# Side-chain edits in a minibinder against a bacterial DUF305 domain-containing protein

The target was a DUF305 domain-containing protein from bacteria.

Target sequence: MKKILPITTLLAATLSFSAFANSDHSMHTSPATTNEMQKELIQSMDKMHSDMAKSMDEQNADIAFAEGMIAHHLGAIEMAKIELKYGTDPEMRKLAEQIIDAQDPEIKQMQQWLEKNKDKK

Starting binder sequence: SEVERALRGWIDLARRLAELFPGRPGEAFLKMLRPDLELLASFAPPEVPLKYRRAYEEILEEVEREANS

Predicted complex (target, then binder):
């Protein structure tokens, strides 16, 4: 790990997911859609973690970090979209929009680094 | 169940992170991933997450020991 910044970014995104998990507003906004929302969240998280785990097969730690964090960021965007689909709390919906906006530049940064460095071992 | 499959995937990821990032970086990654566990746990009966929390703590302790060696 190079500097504190990448770790801080990862922590911020993960903490945002904690807020969704602990908020009754997000989980209980509509009885008819609550089970569907939970299913979508579980499926999105399972796919995200599976994709991250596959990136850990890389022998180069920097490549594994970049690929794994791209997968995590894409999963964070999908979960934020699920909040916007089902959630009604204004504060949580605003947080979801902020998560989507913040993740895209970091994904692009890591994709650009990978393009330059994909041959490293 | 679907949620338990997701929990198994999560702990597999945590183990792989600990192997690839020993010491302080692994510790940071594992702590960053803890909220994902709690989100998944919120969809399961309370007894289901207990073994995954225990496994996480064991992985984190091993990484912390390596950071101090």
């Amino acid at each position: 790990m190079k500097k504190i910044l990448p770790i801080t970014t990862l922590l911020a995104a993960t903490l945002s997911f904690s807020a969704f998990a602990n908020s009754d507003h997000s989980m209980h906004t509509s009885p008819a859609t609550t089970n569907e929302m939970q299913k979508e969240l579980i499926q999105s998280m399972d796919k995200m973690h599976s994709d991250m785990a596959k990136s850990m097969d890389e022998q180069n730690a920097d490549i594994a970090f970049a690929e794994g964090m791209i997968a995590h960021h894409l999963g964070a965007i999908e979960m934020a979209k699920i909040e916007l689909k089902y959630g009604t709390d204004p504060e949580m919906r605003k947080l979801a929009e902020q998560i989507i906006d913040a993740q895209d530049p970091e994904i692009k940064q890591m994709q650009q680094w990978l393009e330059k460095n994909k041959d490293k071992k | 169940s679907e949620v338990e499959r997701a929990l198994r995937g999560w702990i597999d990821l945590a183990r792989r992170l600990a192997e690839l990032f020993p010491g302080r970086p692994g510790e940071a990654f594992l702590k960053m991933l803890r909220p994902d566990l709690e989100l998944l746990a919120s969809f399961a009966p309370p007894e289901v997450p207990l073994k995954y929390r225990r496994a996480y703590e064991e992985i984190l302790e091993e990484v912390e020991r390596e950071a101090n060696s």

All structures and binding effects described here were computed, not measured.

1. F43H replaced a phenylalanine in the binder's second helix that lay against target Met27, Gln38, Leu41 and Ile42. Predicted binding was diminished. The mutant could not be placed reliably, but histidine was probably too polar for this largely hydrophobic patch. The starting design remained the parent sequence, the best so far and the basis for comparison.

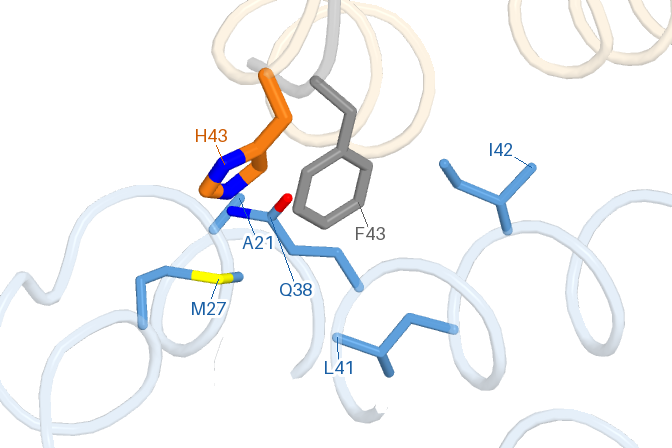
F43H overlaid on the parent pose near target Met27, Gln38, Leu41 and Ile42, with the old side chain gray, the new one orange and target residues blue. The close-ups each come from a single predicted structure, whose polar contacts are dashed; the text counts only contacts that most of the models share.

2. F29V removed a second-helix ring that rested on target Phe65. The computed strength of binding shrank. No dependable arrangement emerged; valine may have been too short to replace the aromatic contact.

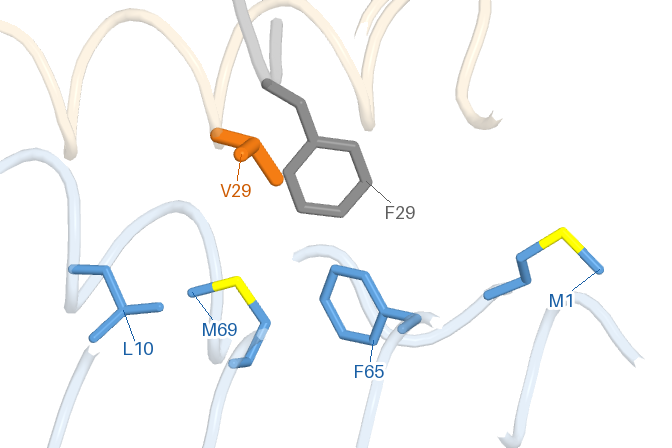
F29V near target Leu10, Phe65 and Met69.

3. E2L+W10L+D36V altered binder Glu2, which touched target Ile42 and hydrogen-bonded to Gln43; Trp10, which lay on target His49; and Asp36, which touched target Met45 and hydrogen-bonded to His49. The modelled grip loosened greatly. The pose was uncertain, and although losing polar partners was a plausible cause, no single edit could be blamed.

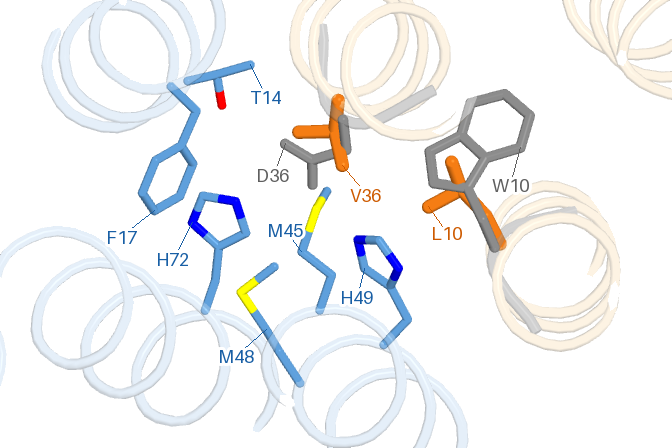
D36V and W10L overlaid on the parent pose near target Met45, His49 and His72.

4. W10F exchanged the first-helix tryptophan on target His49 for a smaller aromatic residue. Predicted binding was greatly enhanced, and this mutant became the parent sequence. Phe10 touched the same histidine, so the contacts alone did not explain the gain; a single ring perhaps fitted more easily.

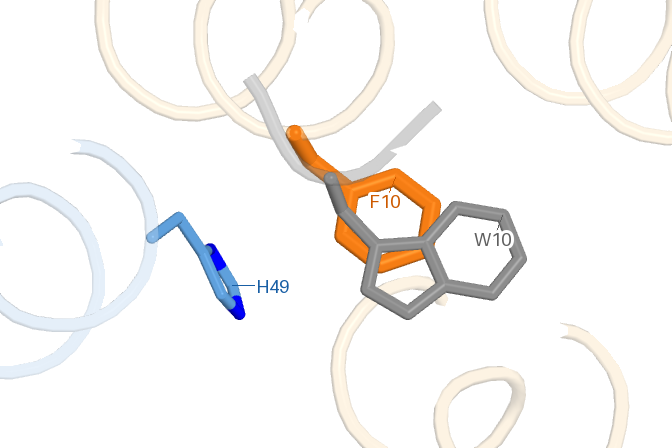
W10F beside target His49.

5. F10N+L33A+F43Y changed binder Phe10, on target His49; Leu33, on target Met52; and Phe43, on target Gln38, Leu41 and Ile42. The computed strength of binding shrank sharply. No trustworthy pose remained, possibly because the edits together removed hydrophobic surface and introduced polar groups.

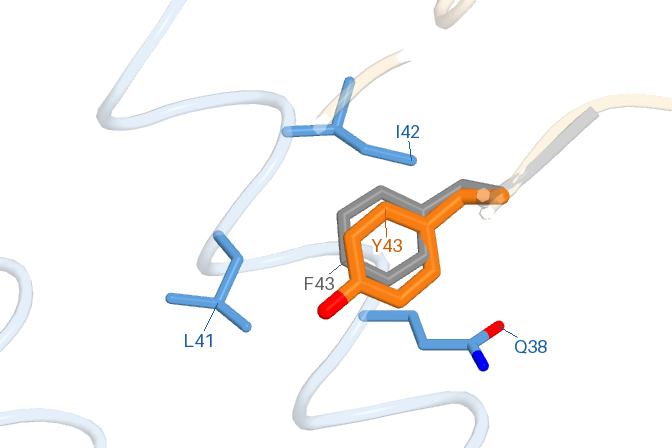
F43Y overlaid on the parent pose near target Gln38, Leu41 and Ile42.

6. R16V replaced a first-helix arginine that touched target Ala53 and Met56, hydrogen-bonded to the Ala53 backbone and formed a salt bridge with Asp57. The modelled grip loosened. Valine kept only the Met56 contact. New contacts of binder Phe29 with target Met56 and binder Met32 with target Leu11 apparently did not offset the lost polar bonds.

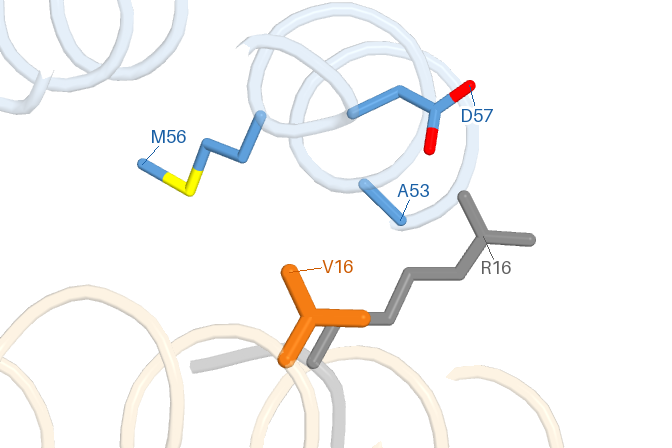
R16V near target Ala53, Met56 and Asp57.

7. G9Y+L33S+L40H altered binder Gly9, which grazed target His49; Leu33, on target Met52; and Leu40, on target Ile42 and Met45. Predicted binding was much diminished. The complex could not be modelled with confidence. Polar replacements for the leucines, crowding by tyrosine, or both may have been responsible.

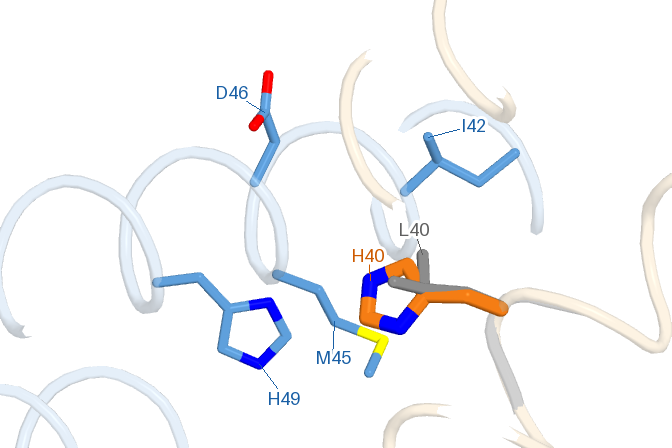
L40H overlaid on the parent pose near target Ile42 and Met45.

8. K31M replaced a second-helix lysine that had no consistent contact with the target. The computed strength of binding persisted at about the same level. Methionine likewise found no lasting partner, which probably explained the indifference, although binder Glu2 gained contact with target Ile42. The edit was not retained.

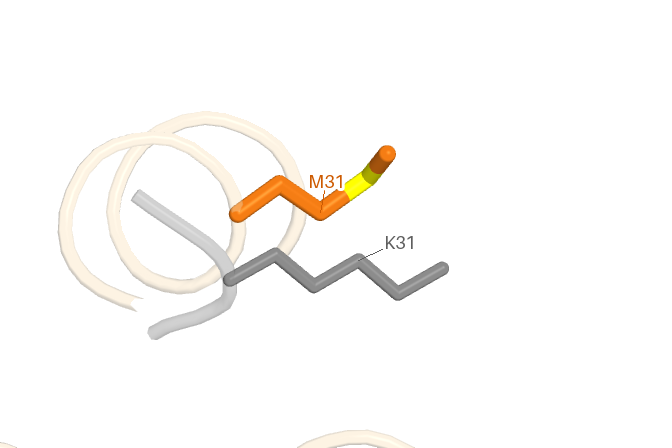
K31M, with no target residue close enough to be drawn.

9. A6K+L20I+P35G changed binder Ala6, on target Asp46; Leu20, on target Met56; and Pro35, which brushed target Ser18 and Ala21. The modelled grip loosened markedly. Lys6 reached target Ile42 and formed a salt bridge with Asp46, Ile20 kept target Met56, and Gly35 skimmed target Phe17 and Ser18. The binder shifted, and its Glu2, Val3 and Arg5 lost their respective interactions with target Gln43, Ile42 and Asp46. These losses may have outweighed new second-helix contacts with target Gly68 and His72.

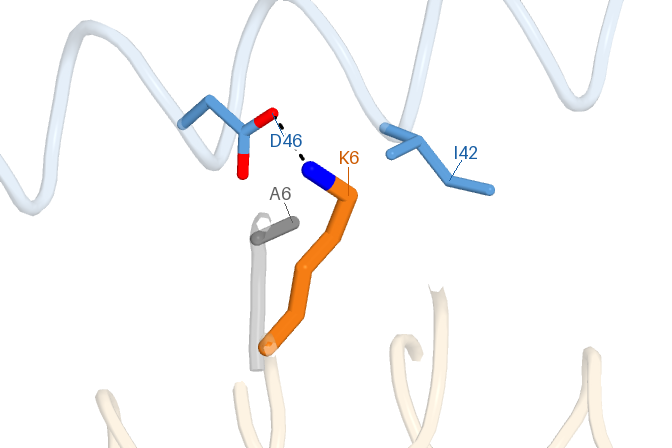
A6K near target Ile42 and Asp46.

10. L17V shortened a first-helix side chain that lay against target Met56. Predicted binding was enhanced, and the edit joined W10F in the parent sequence. Val17 only grazed Met56, while binder Phe29, Pro35 and Leu39 gained contacts with target Met56, Phe17 and Phe20, respectively. Binder Leu33 left target Met52. The smaller residue may have let the second helix settle more favorably.

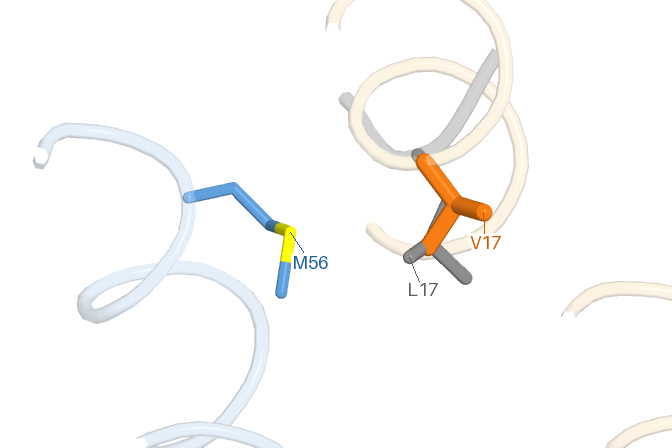
L17V beside target Met56.

11. R16N+P35H+F43H replaced binder Arg16, bonded to target Ala53 and Asp57; Pro35, on target Phe17 and Ser18; and Phe43, on target Gln38, Leu41 and Ile42. The computed strength of binding fell steeply. No reliable placement was found. F43H had been unfavorable alone, and losing the arginine's salt bridge probably added to the cost.

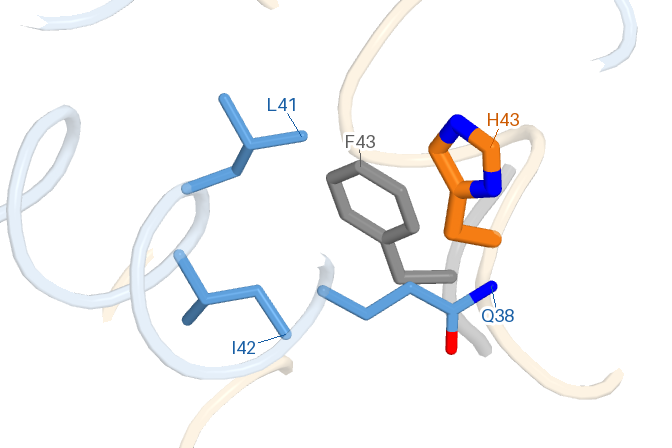
F43H overlaid on the parent pose near target Gln38, Leu41 and Ile42.

12. L13Y enlarged a first-helix residue seated among target His49, Met52 and Ala53. The modelled grip loosened considerably. Tyrosine kept Met52 and Ala53 but exchanged His49 for Met56, and binder Phe29 lost both target methionines. The bulkier ring seemed to have displaced its neighbor.

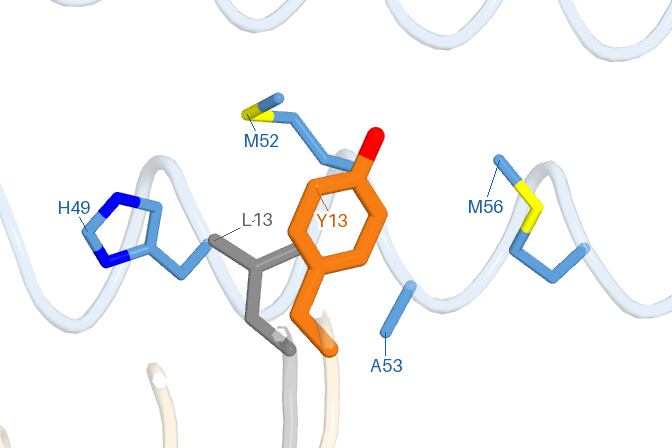
L13Y among target His49, Met52, Ala53 and Met56.

13. E2W+R5Y+F10I altered binder Glu2, hydrogen-bonded to target Gln43; Arg5, salt-bridged to target Asp46; and Phe10, on target His49. Predicted binding was strongly diminished. Ile10 still touched His49, but the new aromatics made only glancing contacts. Binder Leu33 regained target Met52, while binder Pro35 and Leu39 lost target Phe17 and Phe20. Trading polar bonds for weak packing probably contributed.

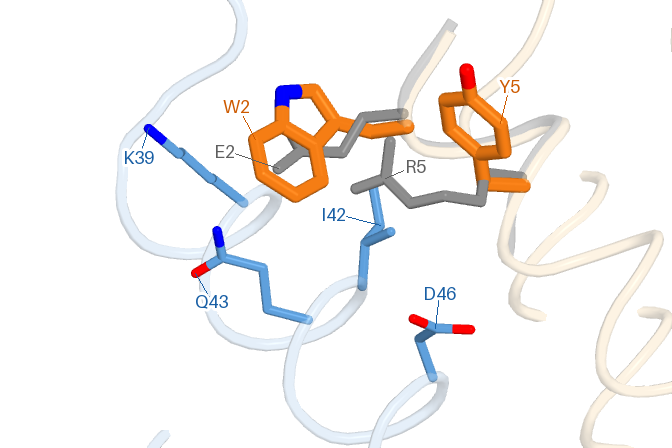
E2W and R5Y near target Lys39, Ile42, Gln43 and Asp46.

14. P35M replaced the second-helix proline resting on target Phe17 and Ser18. The computed strength of binding shrank. Methionine reached target Leu15 instead, and binder Leu39 lost target Phe20, suggesting that compact proline seated this stretch better.

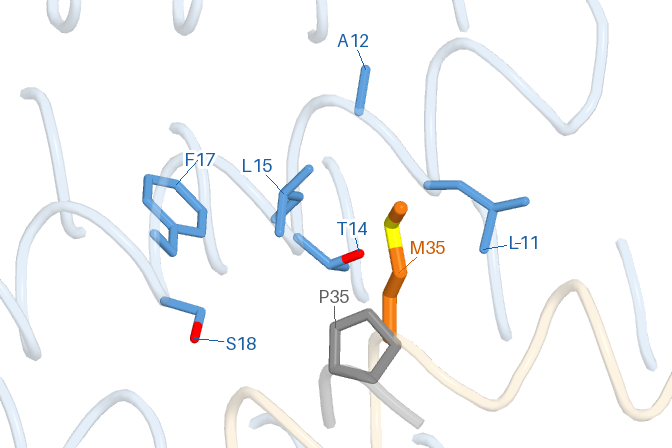
P35M near target Leu15, Phe17 and Ser18.

15. A6R put a long, charged side chain in place of the first-helix alanine on target Asp46. The modelled grip loosened greatly. Like lysine earlier, arginine touched target Ile42 and formed a salt bridge with Asp46. Binder Val3 lost target Ile42 and binder Arg16 lost its packing against target Ala53, although binder Val17, Phe21 and Phe29 gained contacts. The added bulk probably disturbed the helix's seating more than the charge pair could repay.

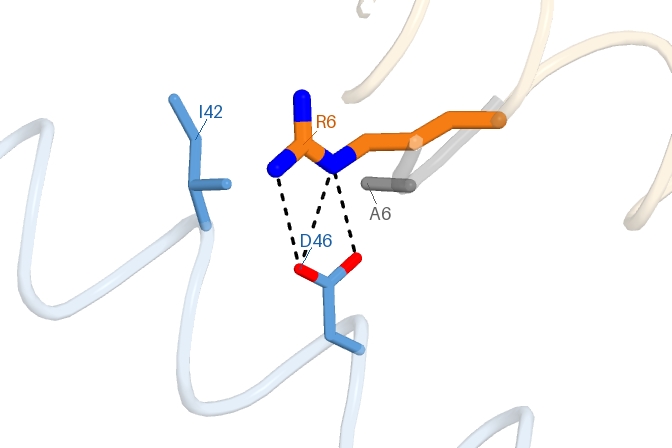
A6R near target Ile42 and Asp46.

16. E2R+L20K+F29Y changed binder Glu2, hydrogen-bonded to target Gln43; Leu20, on target Met56; and Phe29, on target Met52, Met56 and Met69. Predicted binding was enhanced, and all three edits entered the parent sequence. Arg2 lay against target Ile42 and Lys39, despite the latter's like charge. Lys20 kept Met56, added target Ala64 and hydrogen-bonded to the backbone of target loop residues Glu58 and Gln59. Tyr29 added target Phe65, and binder Phe21 also reached Ala64. The loop bonds and fuller packing plausibly helped, but no edit was tested alone.

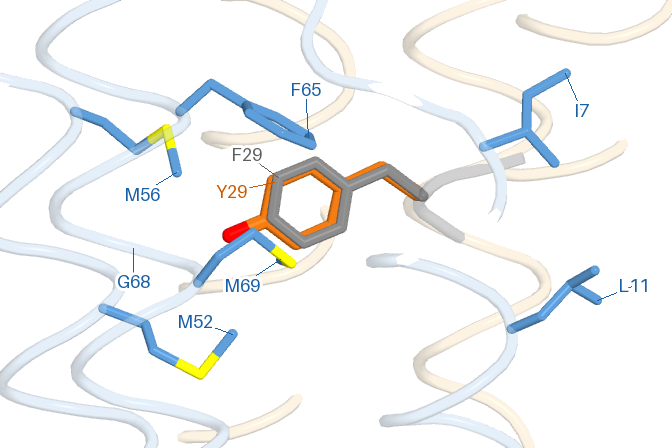
F29Y among target Met52, Met56, Phe65 and Met69.

17. Y29N+P35Y+F43E replaced binder Tyr29, among target Met52, Met56, Phe65 and Met69; Pro35, on target Phe17 and Ser18; and Phe43, on target Gln38, Leu41 and Ile42. The computed strength of binding shrank drastically. The mutant had no well-defined position, probably in part because two hydrophobic patches lost their aromatic partners.

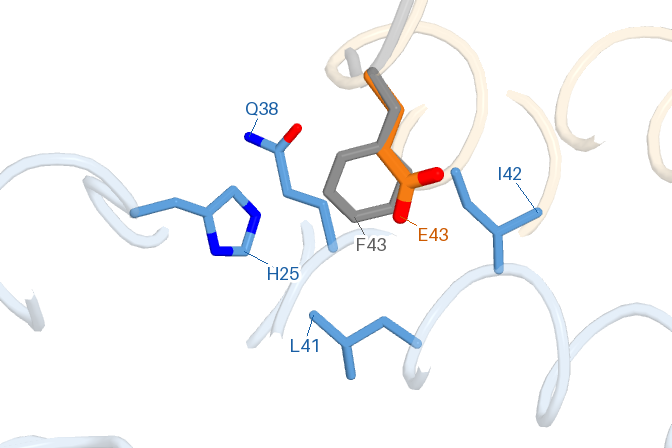
F43E overlaid on the parent pose near target Gln38, Leu41 and Ile42.

18. D36Q lengthened and neutralized a second-helix aspartate that touched target Phe17 and hydrogen-bonded to His49 and His72. The modelled grip loosened. Glutamine kept these interactions and added target Met45; binder Arg2 gained target Gln43, while binder Leu39 lost target Met79. The contacts did not clearly explain the result, though a short carboxylate may suit the histidines better.

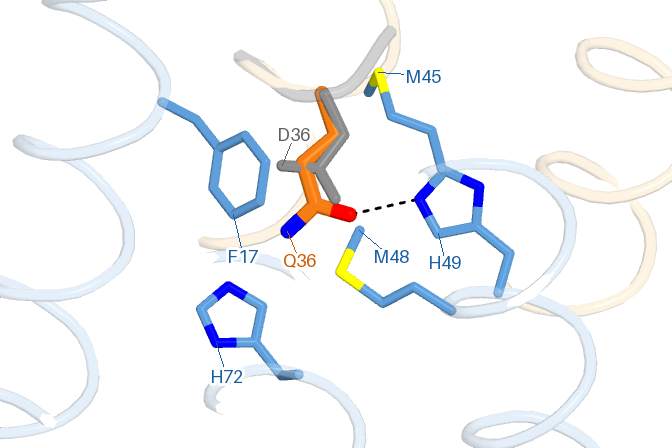
D36Q near target Phe17, Met45, His49 and His72.

The best design overall was mutant 16, which carried E2R+W10F+L17V+L20K+F29Y and was predicted to bind far better than the starting design.

Final binder sequence: SRVERALRGFIDLARRVAEKFPGRPGEAYLKMLRPDLELLASFAPPEVPLKYRRAYEEILEEVEREANS

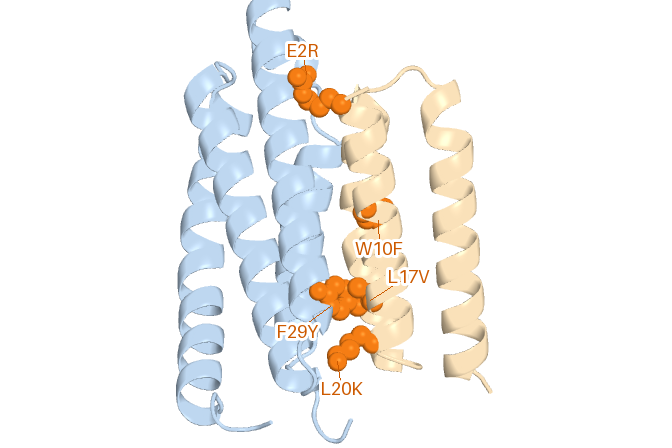
The final complex, with the target pale blue, the binder pale orange and side chains differing from the start as orange spheres.

The predictions favored a hydrophobic face across two binder helices, supported by specific polar bonds. Aromatic residues suited three positions: phenylalanine rather than tryptophan at 10, against target His49; tyrosine or phenylalanine at 29, among the target's methionines and Phe65; and phenylalanine at 43, against target Leu41 and Ile42. Binder Phe21, Met32, Leu39 and Leu40 extended this face. Modest size was preferred at binder Ala6, Leu13, Val17 and Pro35.

The favored polar residues were binder Arg16, pairing with target Asp57, and binder Asp36, between target His49 and His72. Binder Arg5 and Lys20 added bonds to target Asp46 and the loop backbone, respectively, though their separate worth was untested. The predictions argued against polar or small replacements for the aromatic anchors, tyrosine at 13, methionine at 35, and long basic residues at 6, even when these formed a salt bridge.